Reading an Interface One Substitution at a Time: A Nanobody Against a DUF4397 Domain Protein

The target is a DUF4397 domain-containing protein from Haloarculaceae, a family of salt-loving archaea; the chain used here may be one domain of it. The binder is a nanobody, a single antibody domain that grips its target mainly with three loops, CDR1, CDR2 and CDR3. Both the structures and the verdicts on binding below are a prediction model's reasonable guesses, and nothing here has been measured in a laboratory. Residues are numbered sequentially along each chain, not by an antibody scheme.

Target sequence: MADSTLLRIGHCCPDAPNVDVSVDGTTRFEEVEYATLSDYATVDSGDHEVAIAPAGSVATVVETTVTLSPDAAYTVLATGLITDIEATALRDDSSEIPPNVAHVRLVHTSPDAPSISLDVGETSSVAEAVDFREASEYRPVEAGTYDLSFRPTDRGRVDFELDGITFDGGTAYSAIALGQLEAGTFAAVVEADAVELVAPEE

Starting binder sequence: QVQLVESGGGLVQSGDSLRLSCTASGRIPVIPKMGWYRQAPGKRRELVADISLAGYTKYADSVKGRFTISRDNTKDTVYLQMNSLKPEDTAVYYCNAREVSYKRDYWGKGTQVTVSS

Structure prediction before any mutation:
């Protein structure tokens, strides 16, 4: 008897077309656009082959095995430039978050940026010097609305800022840095993690 | 915050060409996808073409081979070259931009293209 878990896909390859993603040879996510994450899909727990291909192509460009624990949530990101795409797998964790607090992590998927730090508002440093294809630990932040600052370490004082980002209590978030510094497309998206596991509507 | 301004529409004869342009202005976030939709009287708005930040294009079947979308990322401008126009192409053409950091769709006010027989 197999238990189930949640899986979603994110497209963080700034020079790639839309991608299709298959799980154990079956396409589960179609036409995933750059800088977007899919909805969570329910899959069996255990080991799965995850394959990424350009949309409409049978030519897989990444193939990896992910091990999925039951009653959990995972995000697999396509990362890098088209010549060096990899799957970056993350476990999403929205458990045990107090109702007046959010948990926030930085995920670095910008292929030409140095390490990146994340500040939330003026007083909270959430992540320091996170390397490409890595994620920080989740850190607690009081629920509220903040300006976020993403600081690449080698570009002097050129920061990327998102204004007015709201973190709801009891919720985990990934702040995902993506795009290319050289091309002037560095940006970030903020996504709630594992929402379908923890916070059904009352 | 972001305004999309279309230009280039008009009245032309069957077989003519038109070039539409759309420029994003205001405080402009990174826009991964821009495109053109059209709506003829009594019909639903439909995708004509879109183009990703990296230059990957998608076209409606009805315009493949006749229309070409292109994009100048330094000016935040998208173009639609419309060749071999047909009366069936008559519609209001709308520019669309999807921004992802704040998850917003922006739409232009539209520009009329009329193709006479």
């Amino acid at each position: 008897m197999a238990d189930s878990t949640l899986l979603r896909i994110g497209h963080c390859c700034p020079d790639a077309p839309n991608v299709d993603v298959s799980v154990d040879g079956t396409t589960r996510f179609e036409e995933v656009e750059y800088a977007t994450l899919s909805d969570y899909a329910t899959v069996d727990s255990g080991d799965h082959e995850v394959a990424i291909a350009p949309a409409g192509s049978v030519a897989t460009v990444v193939e990896t095995t992910v091990t999925l624990s039951p009653d959990a949530a995972y995000t697999v990101l396509a990362t890098g430039l088209i010549t060096d795409i990899e799957a970056t797998a993350l476990r999403d964790d929205s458990s045990e978050i107090p109702p007046n607090v959010a948990h926030v992590r930085l995920v670095h998927t910008s292929p030409d940026a140095p390490s990146i730090s994340l500040d939330v508002g003026e007083t909270s440093s959430v992540a320091e010097a996170v390397d490409f294809r890595e994620a920080s630990e989740y850190r607690p932040v009081e629920a509220g609305t903040y300006d976020l600052s993403f600081r690449p370490t080698d570009r002097g004082r050129v920061d990327f800022e998102l204004d007015g980002i709201t973190f709801d209590g009891g919720t985990a978030y990934s702040a995902i840095a993506l795009g290319q510094l050289e091309a002037g497309t560095f940006a970030a998206v903020v996504e709630a993690d594992a929402v379908e596991l923890v916070a059904p509507e009352e | 915050q972001v305004q999309l301004v279309e230009s280039g529409g008009g009245l032309v004869q069957s077989g003519d060409s038109l070039r539409l342009s759309c420029t994003a202005s205001g405080r402009i976030p990174v826009i991964p996808k821009m495109g053109w939709y059209r709506q003829a009287p009594g019909k639903r708005r439909e995708l004509v073409a879109d183009i990703s930040l990296a230059g990957y294009t998608k076209y409606a079947d009805s315009v493949k081979g006749r229309f070409t979308i292109s994009r100048d990322n330094t000016k935040d401008t998208v173009y639609l070259q419309m060749n071999s126009l047909k009366p069936e192409d008559t519609a209001v053409y709308y520019c669309n931009a999807r921004e992802v950091s704040y998850k917003r769709d922006y739409w232009g006010k539209g520009t009329q293209v009329t193709v006479s027989s």

In the starting model, all three loops touch the target. In CDR1, binder Val30 packs against target Thr185 and Ala187, and Lys33 forms a salt bridge with Glu33. In CDR2, Leu53 rests on Thr185, Ala54 on Asp15, and Tyr56 on Asp15, Ala16 and Pro17, with a hydrogen bond to the backbone of Asp15. In CDR3, Val100 packs on Ala35 and Val189, Ser101 hydrogen-bonds to the backbone of Ala188, Tyr102 covers Leu162 and Ile165 and hydrogen-bonds to the backbone of Asp163, and Lys103 pairs with Glu191. This design is the first parent sequence.

1. Problem: A mutant carries p.Arg27Lys and p.Ile28Phe, neighbours in CDR1. Neither old side chain has a steady target contact. Could you kindly say whether the binder attaches better than before?
Solution: No, it is predicted to attach about as before, and the parent sequence stays. Lys27 and Phe28 also lack steady contacts, although nearby Pro29 now packs on target Phe160. Side chains that do not meet the target probably have little direct influence on it.

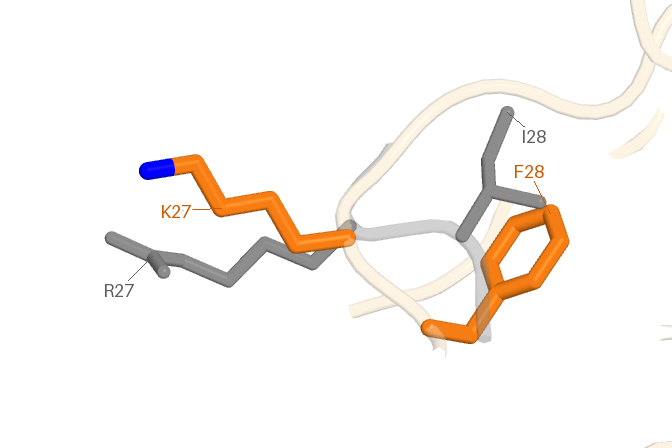
Close-up of p.Arg27Lys and p.Ile28Phe, with the old side chains in gray and the new ones in orange; target residues are shown in blue where drawn, but none is close enough here. Here and below, any dashes link polar atoms that lie close in one sampled model; the text follows the consensus of the predictions, so the two can differ.

2. Problem: The next mutant combines p.Pro29Gly in CDR1 with p.Leu53Ile in CDR2. Pro29 has no steady contact, while Leu53 packs on target Thr185. How would you characterise the impact on the bound state?
Solution: The bound state is predicted to be stabilised, and this mutant becomes the parent sequence. Gly29 only grazes Phe160, while Ile53 packs on Tyr34 and Thr185. Around them, Arg27 gains Asp163 and Pro32 gains Glu33; Val30 trades Thr185 and Ala187 for Ala35, and Val100 gives up Val189. Glycine's flexibility may help CDR1 settle, but the two substitutions are not separated.

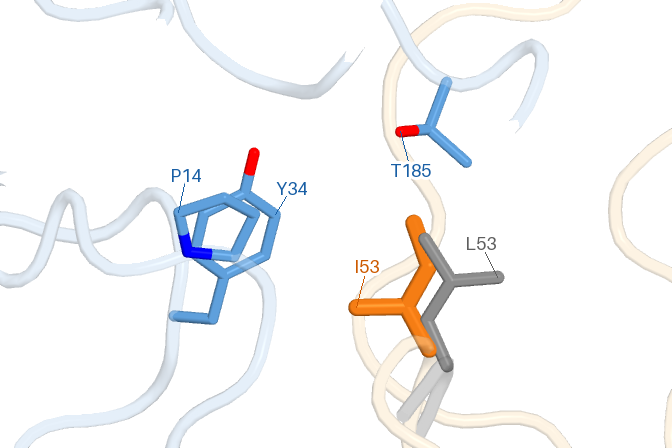
Close-up of p.Leu53Ile with target residues Pro14, Tyr34 and Thr185.

3. Problem: Now p.Gly29Ile in CDR1 joins p.Tyr56Val in CDR2. Gly29 lightly touches target Phe160; Tyr56 packs on Ala16 and Pro17 and hydrogen-bonds to the backbone of Asp15. Describe how this variant binds compared with the parent sequence.
Solution: It is predicted to bind much more weakly, so the parent sequence stays. The model cannot place either new side chain reliably, so no new contacts can be read. Valine's side chain cannot form the hydrogen bond that tyrosine makes, a likely part of the loss, though Ile29 may share the blame.

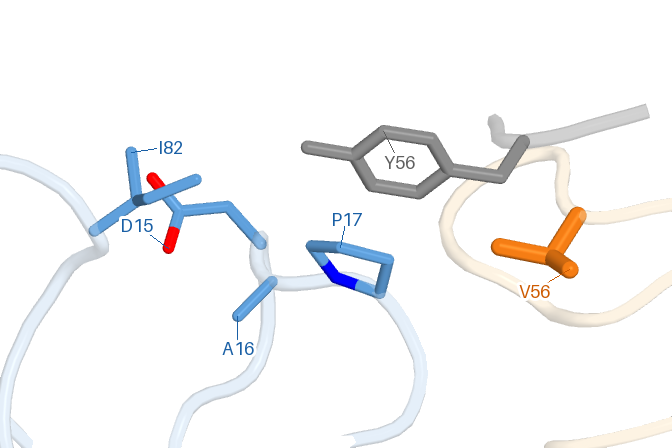
Close-up of p.Tyr56Val with target residues Asp15, Ala16, Pro17 and Ile82.

4. Problem: This mutant has a single substitution, p.Arg27Tyr in CDR1. In the current parent sequence, Arg27 packs on target Asp163 and forms a salt bridge with it. Does the binder attach better after the change?
Solution: No, it is predicted to attach less well, and the parent sequence is kept. Tyr27 finds no steady contact. Tyrosine is neutral, so it cannot replace the attraction between arginine and the acidic Asp163, which probably explains the drop.

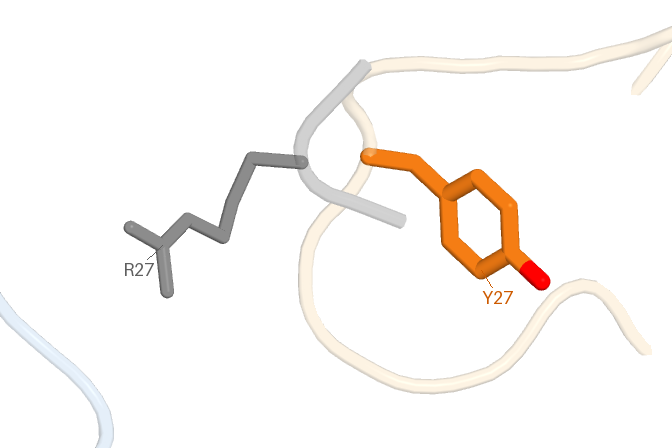
Close-up of p.Arg27Tyr, with the old binder laid onto the new pose; no target residue is close enough to be drawn.

5. Problem: Two loops change together, through p.Pro32Asn in CDR1 and p.Val100Phe in CDR3. Pro32 packs on target Glu33 and Tyr34, and Val100 on Ala35. What is the impact on the bound state?
Solution: The bound state is predicted to be destabilised, and the parent sequence remains. Phe100 reaches both Ala35 and Val189, but Asn32 merely brushes Glu33 and Tyr34. Elsewhere, Arg27 loses its packing on Asp163 and Val30 its packing on Ala35. The larger ring's extra contact apparently does not make up for these losses, and the pair cannot be untangled.

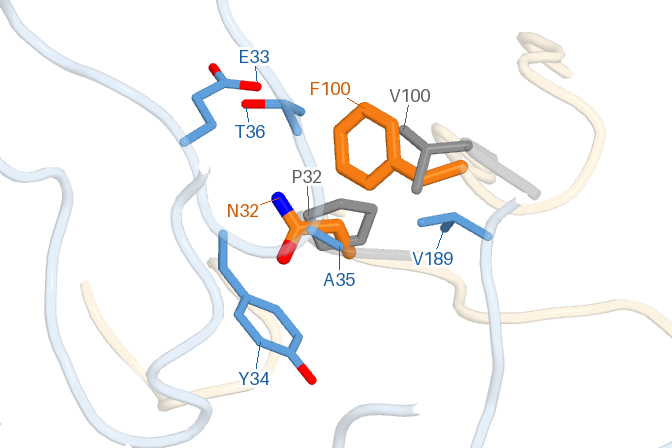
Close-up of p.Val100Phe and p.Pro32Asn with target residues Glu33, Tyr34, Ala35, Thr36 and Val189.

6. Problem: Position 29 in CDR1 is tested alone with p.Gly29Leu. The glycine has only a faint contact with target Phe160. Describe how the mutant binds compared with the parent sequence.
Solution: It is predicted to bind more weakly and is not carried forward. Leu29 makes no steady contact, and its neighbours shift: Arg27 loses Asp163, Pro32 loses Glu33, and Val30 leaves Ala35 for Thr185 and Ala187, while Val100 gains Val189. A bulky side chain here probably disturbs how CDR1 sits.

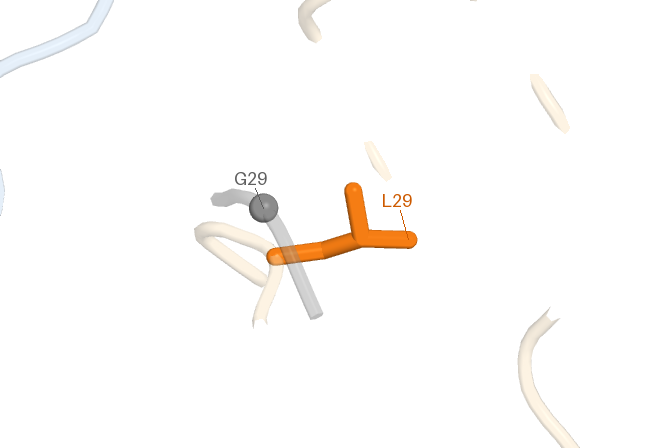
Close-up of p.Gly29Leu, with the old binder laid onto the new pose; no target residue is close enough to be drawn.

7. Problem: The substitution p.Arg27Lys returns, this time alone and beside Gly29 and Ile53. Arg27 packs on target Asp163 and pairs with it in a salt bridge. Would you say that the binder now attaches better?
Solution: Yes, it is predicted to attach better, and Lys27 enters the parent sequence. Lysine keeps the positive charge, which suits this acidic spot. Yet its contacts with Glu161 and Asp163 are only light in this model, so the contacts alone do not explain the gain.

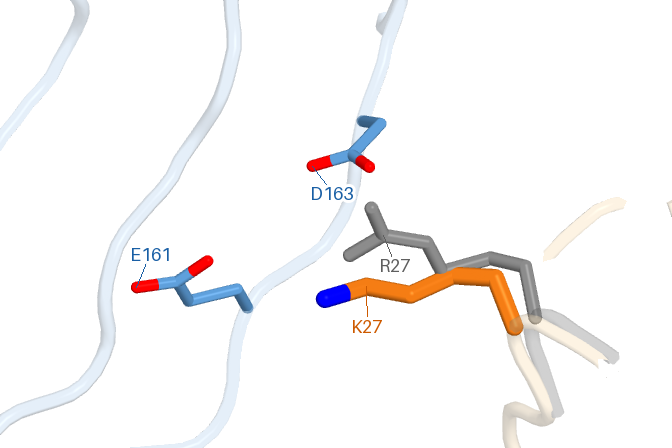
Close-up of p.Arg27Lys with target residues Glu161 and Asp163.

8. Problem: In CDR2, p.Ser52Thr adds one methyl group. Ser52 has no steady contact with the target. How does this affect the bound state?
Solution: The bound state is predicted to be essentially unaltered, and the parent sequence stays. Thr52 has no steady contact either, so the extra methyl probably has nothing on the target to work against.

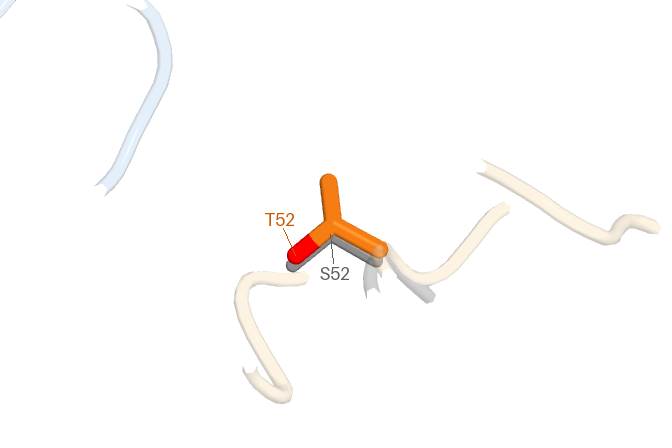
Close-up of p.Ser52Thr; no target residue is close enough to be drawn.

9. Problem: This mutant pairs p.Val30Leu in CDR1 with p.Tyr102Met in CDR3. Val30 packs on target Tyr34 and Ala35; Tyr102 packs on Leu162 and Ile165 and hydrogen-bonds to the backbone of Asp163. How does it bind beside the parent sequence?
Solution: It is predicted to bind more weakly, so neither substitution is kept. Leu30 packs on Ala35 and Ala187, but Met102 only skims Asp163, Gly164 and Ile165. Pro32 also loses Glu33, and binder Arg98 loses a salt bridge with that same residue. Methionine lacks tyrosine's ring and hydroxyl, which may account for the thinner contact in CDR3.

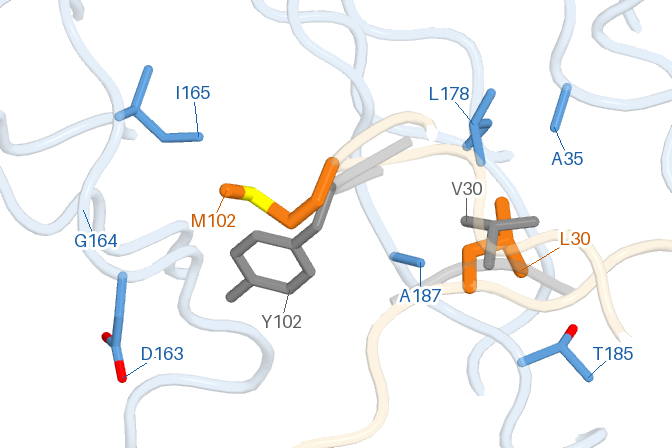
Close-up of p.Val30Leu and p.Tyr102Met with target residues Ala35, Asp163, Gly164, Ile165, Leu178, Thr185 and Ala187.

10. Problem: Next come p.Ile28Phe in CDR1 and p.Glu99Asp in CDR3. Ile28 brushes target Phe160, and Glu99 has no steady contact. Is the binder better attached than before?
Solution: Yes, the prediction favours the mutant, which becomes the parent sequence. Neither Phe28 nor Asp99 holds a steady target contact, so the contacts do not explain the gain, nor can it be assigned to one of the two.

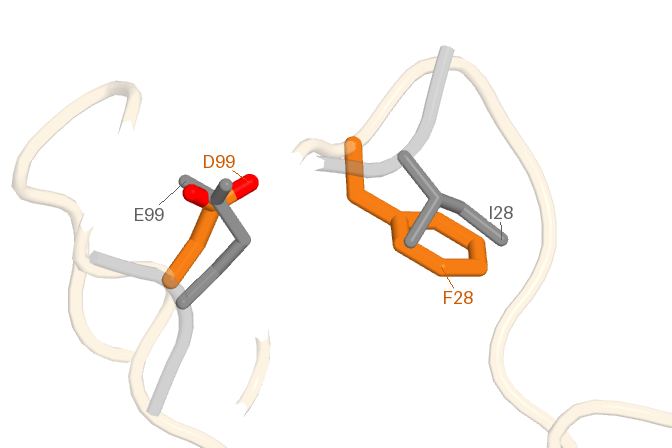
Close-up of p.Ile28Phe and p.Glu99Asp; no target residue is close enough to be drawn.

11. Problem: Late in CDR3, p.Lys103Tyr replaces a charged side chain with an aromatic one. Lys103 forms a salt bridge with target Glu191 and a hydrogen bond to the backbone of Val190. What happens to the bound state?
Solution: It is predicted to be destabilised, and Lys103 stays. Tyr103 keeps the bond to the Val190 backbone and hydrogen-bonds to Glu191, while Tyr102 loses its packing on Asp163. Neutral tyrosine cannot form the salt bridge, a likely reason for the weaker result.

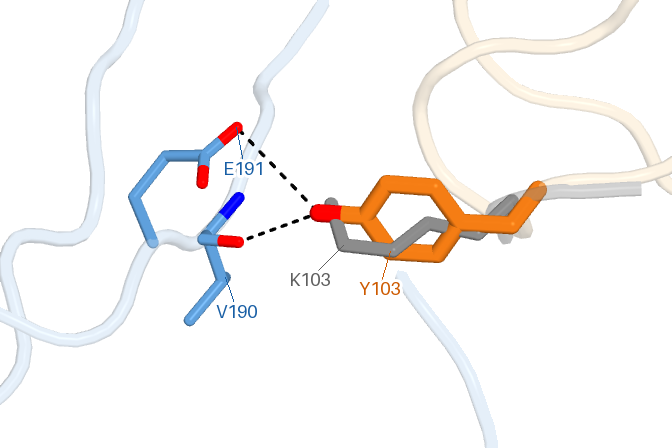
Close-up of p.Lys103Tyr with target residues Val190 and Glu191.

12. Problem: The single substitution p.Ser101Asn enlarges a small polar residue in CDR3. Ser101 hydrogen-bonds to the backbone of target Ala188. Describe the mutant's binding relative to the parent sequence.
Solution: It is predicted to bind far more weakly, and the parent sequence is retained. Asn101 packs on Leu162 and Val189 and bonds to the backbone of Val190 instead. Meanwhile, Tyr102 loses its packing on Leu162 and Asp163, and Lys27 swaps a hydrogen bond to the Glu161 backbone for packing on Asp163. The larger side chain probably crowds out its neighbour's better contacts.

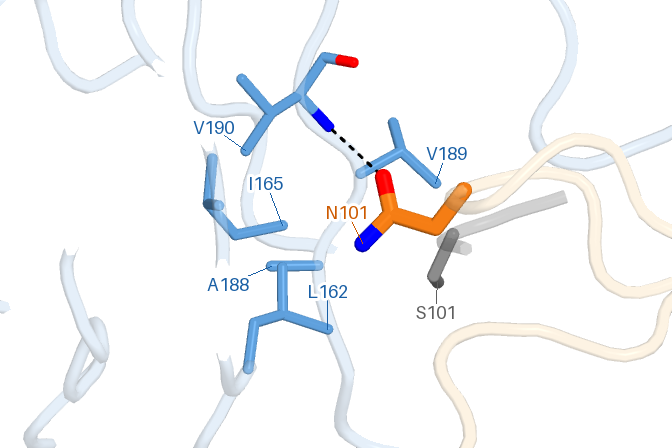
Close-up of p.Ser101Asn with target residues Leu162, Ile165, Ala188, Val189 and Val190.

13. Problem: A mutant joins p.Gly29Ser in CDR1 to p.Tyr56His in CDR2. Gly29 grazes target Phe160; Tyr56 packs on Ala16 and Pro17 and hydrogen-bonds to the backbone of Asp15. Does it attach better than the parent sequence?
Solution: No, it is predicted to attach much less well, and both changes are dropped. Ser29 lightly touches residues from Phe160 to Val189, but His56 keeps only Pro17. Ser101 shifts its bond from Ala188 to Val190, and Val100 gains Val189. Histidine's smaller ring may cover this patch less fully, though Ser29 could also contribute.

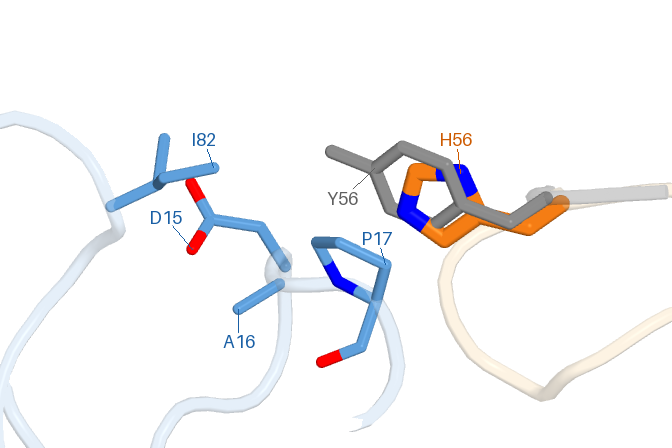
Close-up of p.Tyr56His with target residues Asp15, Ala16, Pro17 and Ile82.

14. Problem: Both substitutions now fall in CDR1: p.Gly29Asn and p.Val30Ser. Gly29 barely meets target Phe160, while Val30 packs on Ala35 and Val189. How would you describe the effect on the bound state?
Solution: The bound state is predicted to be strongly destabilised, and the parent sequence stands. Asn29 does pack on Phe160, but Ser30 only skims Ala187; Pro32 loses Glu33 and Tyr102 loses Asp163. Small, polar serine is probably a poor substitute for valine against nonpolar neighbours, although Asn29 cannot be cleared.

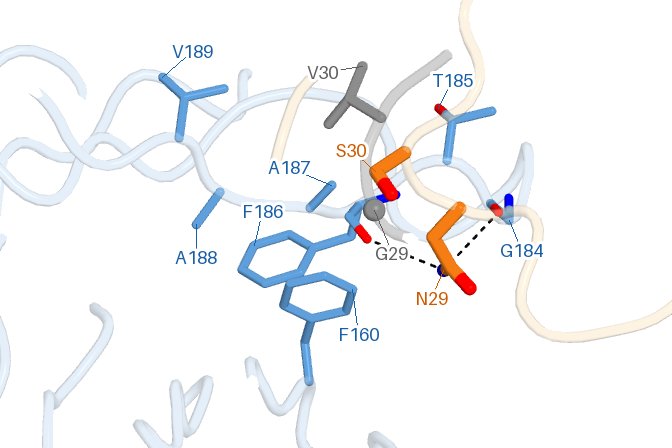
Close-up of p.Val30Ser and p.Gly29Asn with target residues Phe160, Gly184, Thr185, Phe186, Ala187, Ala188 and Val189.

15. Problem: Here p.Gly29Asp in CDR1 is combined with p.Ala54Ser in CDR2. Gly29 has its slight touch on target Phe160, and Ala54 packs on Asp15. How does the variant compare with the parent sequence?
Solution: It is predicted to bind much more weakly and is set aside. Ser54 still packs on Asp15, but Asp29 has no steady contact. Lys27 loses its bond to the Glu161 backbone, Pro32 loses Glu33, and Val30 exchanges Ala35 for Ala187. A new negative charge in the loop that meets acidic Glu161 and Asp163 may be unfavourable.

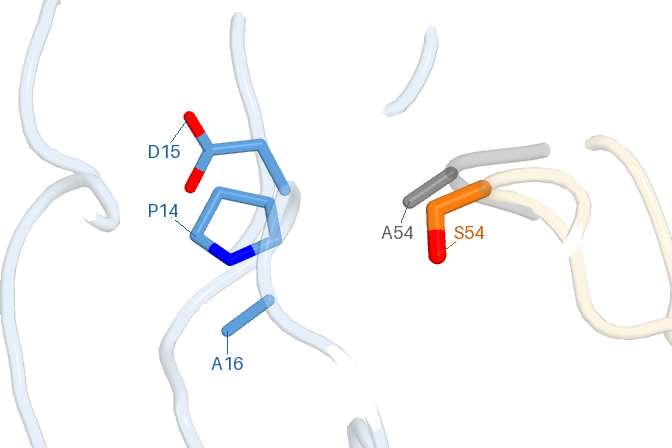
Close-up of p.Ala54Ser with target residues Pro14, Asp15 and Ala16.

16. Problem: The pair p.Val30Glu and p.Tyr56Thr alters CDR1 and CDR2. Val30 packs on target Ala35 and Val189; Tyr56 packs on Ala16 and Pro17 and bonds to the Asp15 backbone. Is attachment improved?
Solution: No, attachment is predicted to be much poorer, and the parent sequence continues. Glu30 hydrogen-bonds to Tyr34 and packs on Tyr34, Leu178 and Ala187, and Lys27 gains a salt bridge with Glu161. However, Thr56 only grazes Pro17, and Val100 loses Ala35. Threonine has no aromatic ring to cover the proline, a plausible part of the loss, but Glu30 may matter too.

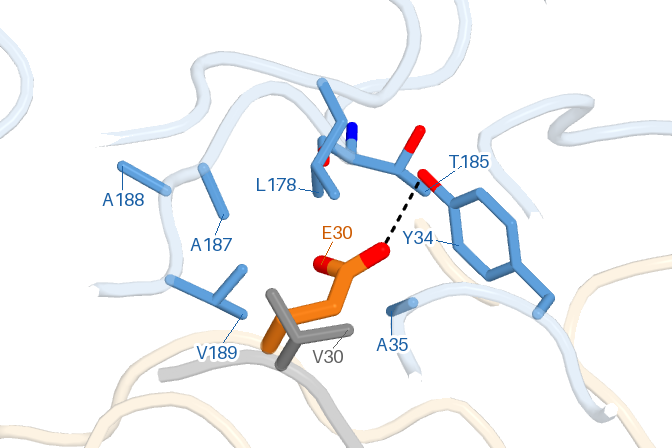
Close-up of p.Val30Glu with target residues Tyr34, Ala35, Leu178, Thr185, Ala187, Ala188 and Val189.

17. Problem: This mutant has p.Pro32Tyr in CDR1 and p.Ala54Gly in CDR2. Pro32 packs on target Glu33 and Tyr34, and Ala54 on Asp15. What is the consequence for the bound state?
Solution: It is predicted to be strongly destabilised, and neither substitution is kept. Tyr32 packs on Glu33 and hydrogen-bonds to it, but Gly54 just touches Pro14. Val30 loses Ala35, and Lys27 trades its Glu161 backbone bond for packing on Asp163. Glycine lacks the methyl group that alanine can rest on Asp15, which may explain part of the result.

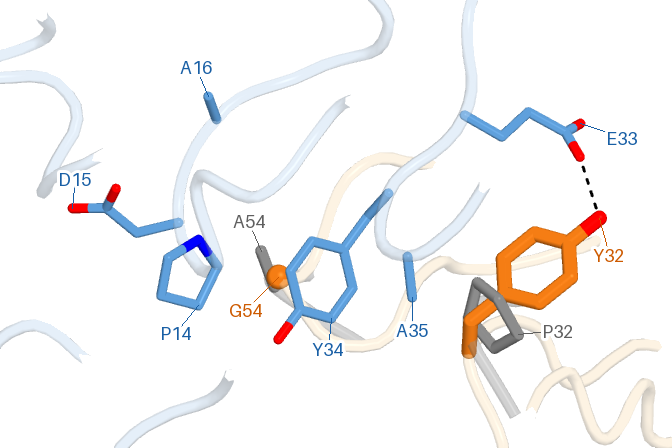
Close-up of p.Pro32Tyr and p.Ala54Gly with target residues Pro14, Asp15, Ala16, Glu33, Tyr34 and Ala35.

18. Problem: Finally, p.Pro32Gln in CDR1 meets p.Tyr102Asp in CDR3. Pro32 packs on target Glu33 and Tyr34; Tyr102 packs on Leu162, Asp163 and Ile165 and hydrogen-bonds to the backbone of Asp163. Describe the variant's binding against the parent sequence.
Solution: It is predicted to bind far more weakly, and the parent sequence is unchanged. Gln32 keeps Tyr34 only, Asp102 has no steady contact, and Lys27 loses its bond to the Glu161 backbone. Aspartate has no ring to cover Leu162 and Ile165, and its negative charge is ill suited to a place beside Asp163; this probably contributes, with Gln32's share unknown.

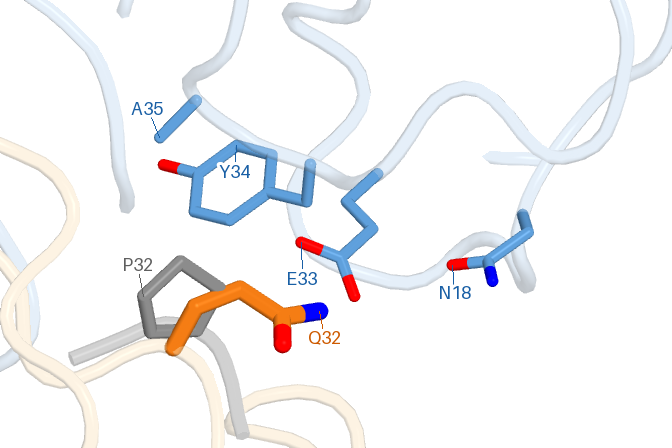
Close-up of p.Pro32Gln with target residues Asn18, Glu33, Tyr34 and Ala35.

The best design overall is the mutant from paragraph 10, predicted to bind much better than the starting design. It carries p.Arg27Lys, p.Ile28Phe, p.Pro29Gly, p.Leu53Ile and p.Glu99Asp.

Final binder sequence: QVQLVESGGGLVQSGDSLRLSCTASGKFGVIPKMGWYRQAPGKRRELVADISIAGYTKYADSVKGRFTISRDNTKDTVYLQMNSLKPEDTAVYYCNARDVSYKRDYWGKGTQVTVSS

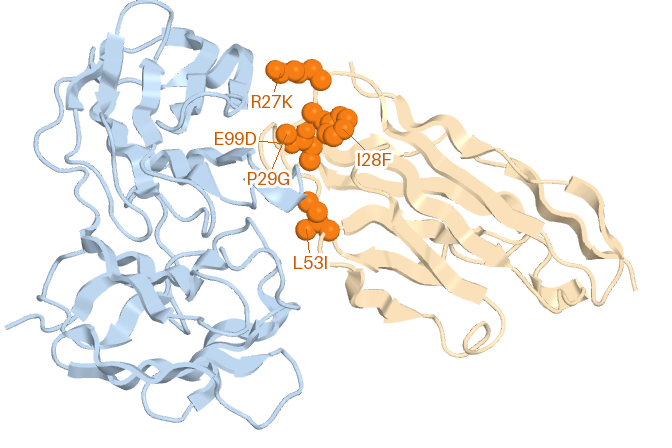
The whole final complex, with the target in pale blue, the binder in pale orange and the side chains that differ from the start as orange spheres.

What this target wants from a binder

The predictions favor positive charge where the target is acidic. Lys27 reaches Glu161 and Asp163, Lys33 pairs with Glu33, and Lys103 pairs with Glu191. Tested alone, tyrosine is a poor replacement at 27 and at 103, and lysine does better than arginine at 27 once Gly29 and Ile53 are in place.

In CDR3, a small serine at 101 is favored, since asparagine alone costs a great deal. Tyrosine at 102 covers Leu162 and Ile165; methionine and aspartate both do worse there, though always alongside another change. Valine at 100 suits Ala35, and phenylalanine is tested only with Asn32.

In CDR1, glycine at 29 looks best left bare: leucine alone weakens binding, and isoleucine, serine, asparagine and aspartate all appear in much weaker pairs. Compact, nonpolar Val30 and Pro32 fit beside Ala35 and Tyr34, and every replacement tried comes in a losing pair. In CDR2, Tyr56 covers Ala16 and Pro17, and valine, histidine and threonine each accompany a large loss. Ala54 rests on Asp15, and Ile53 meets Tyr34 and Thr185; their separate worth is untested.

The predictions therefore advise against bulk at 29 or 101, negative charge near Glu161 and Asp163, and loss of the aromatic rings at 56 and 102. They also warn that a new contact is not a gain in itself, because several mutants acquire one and are still predicted to bind less well.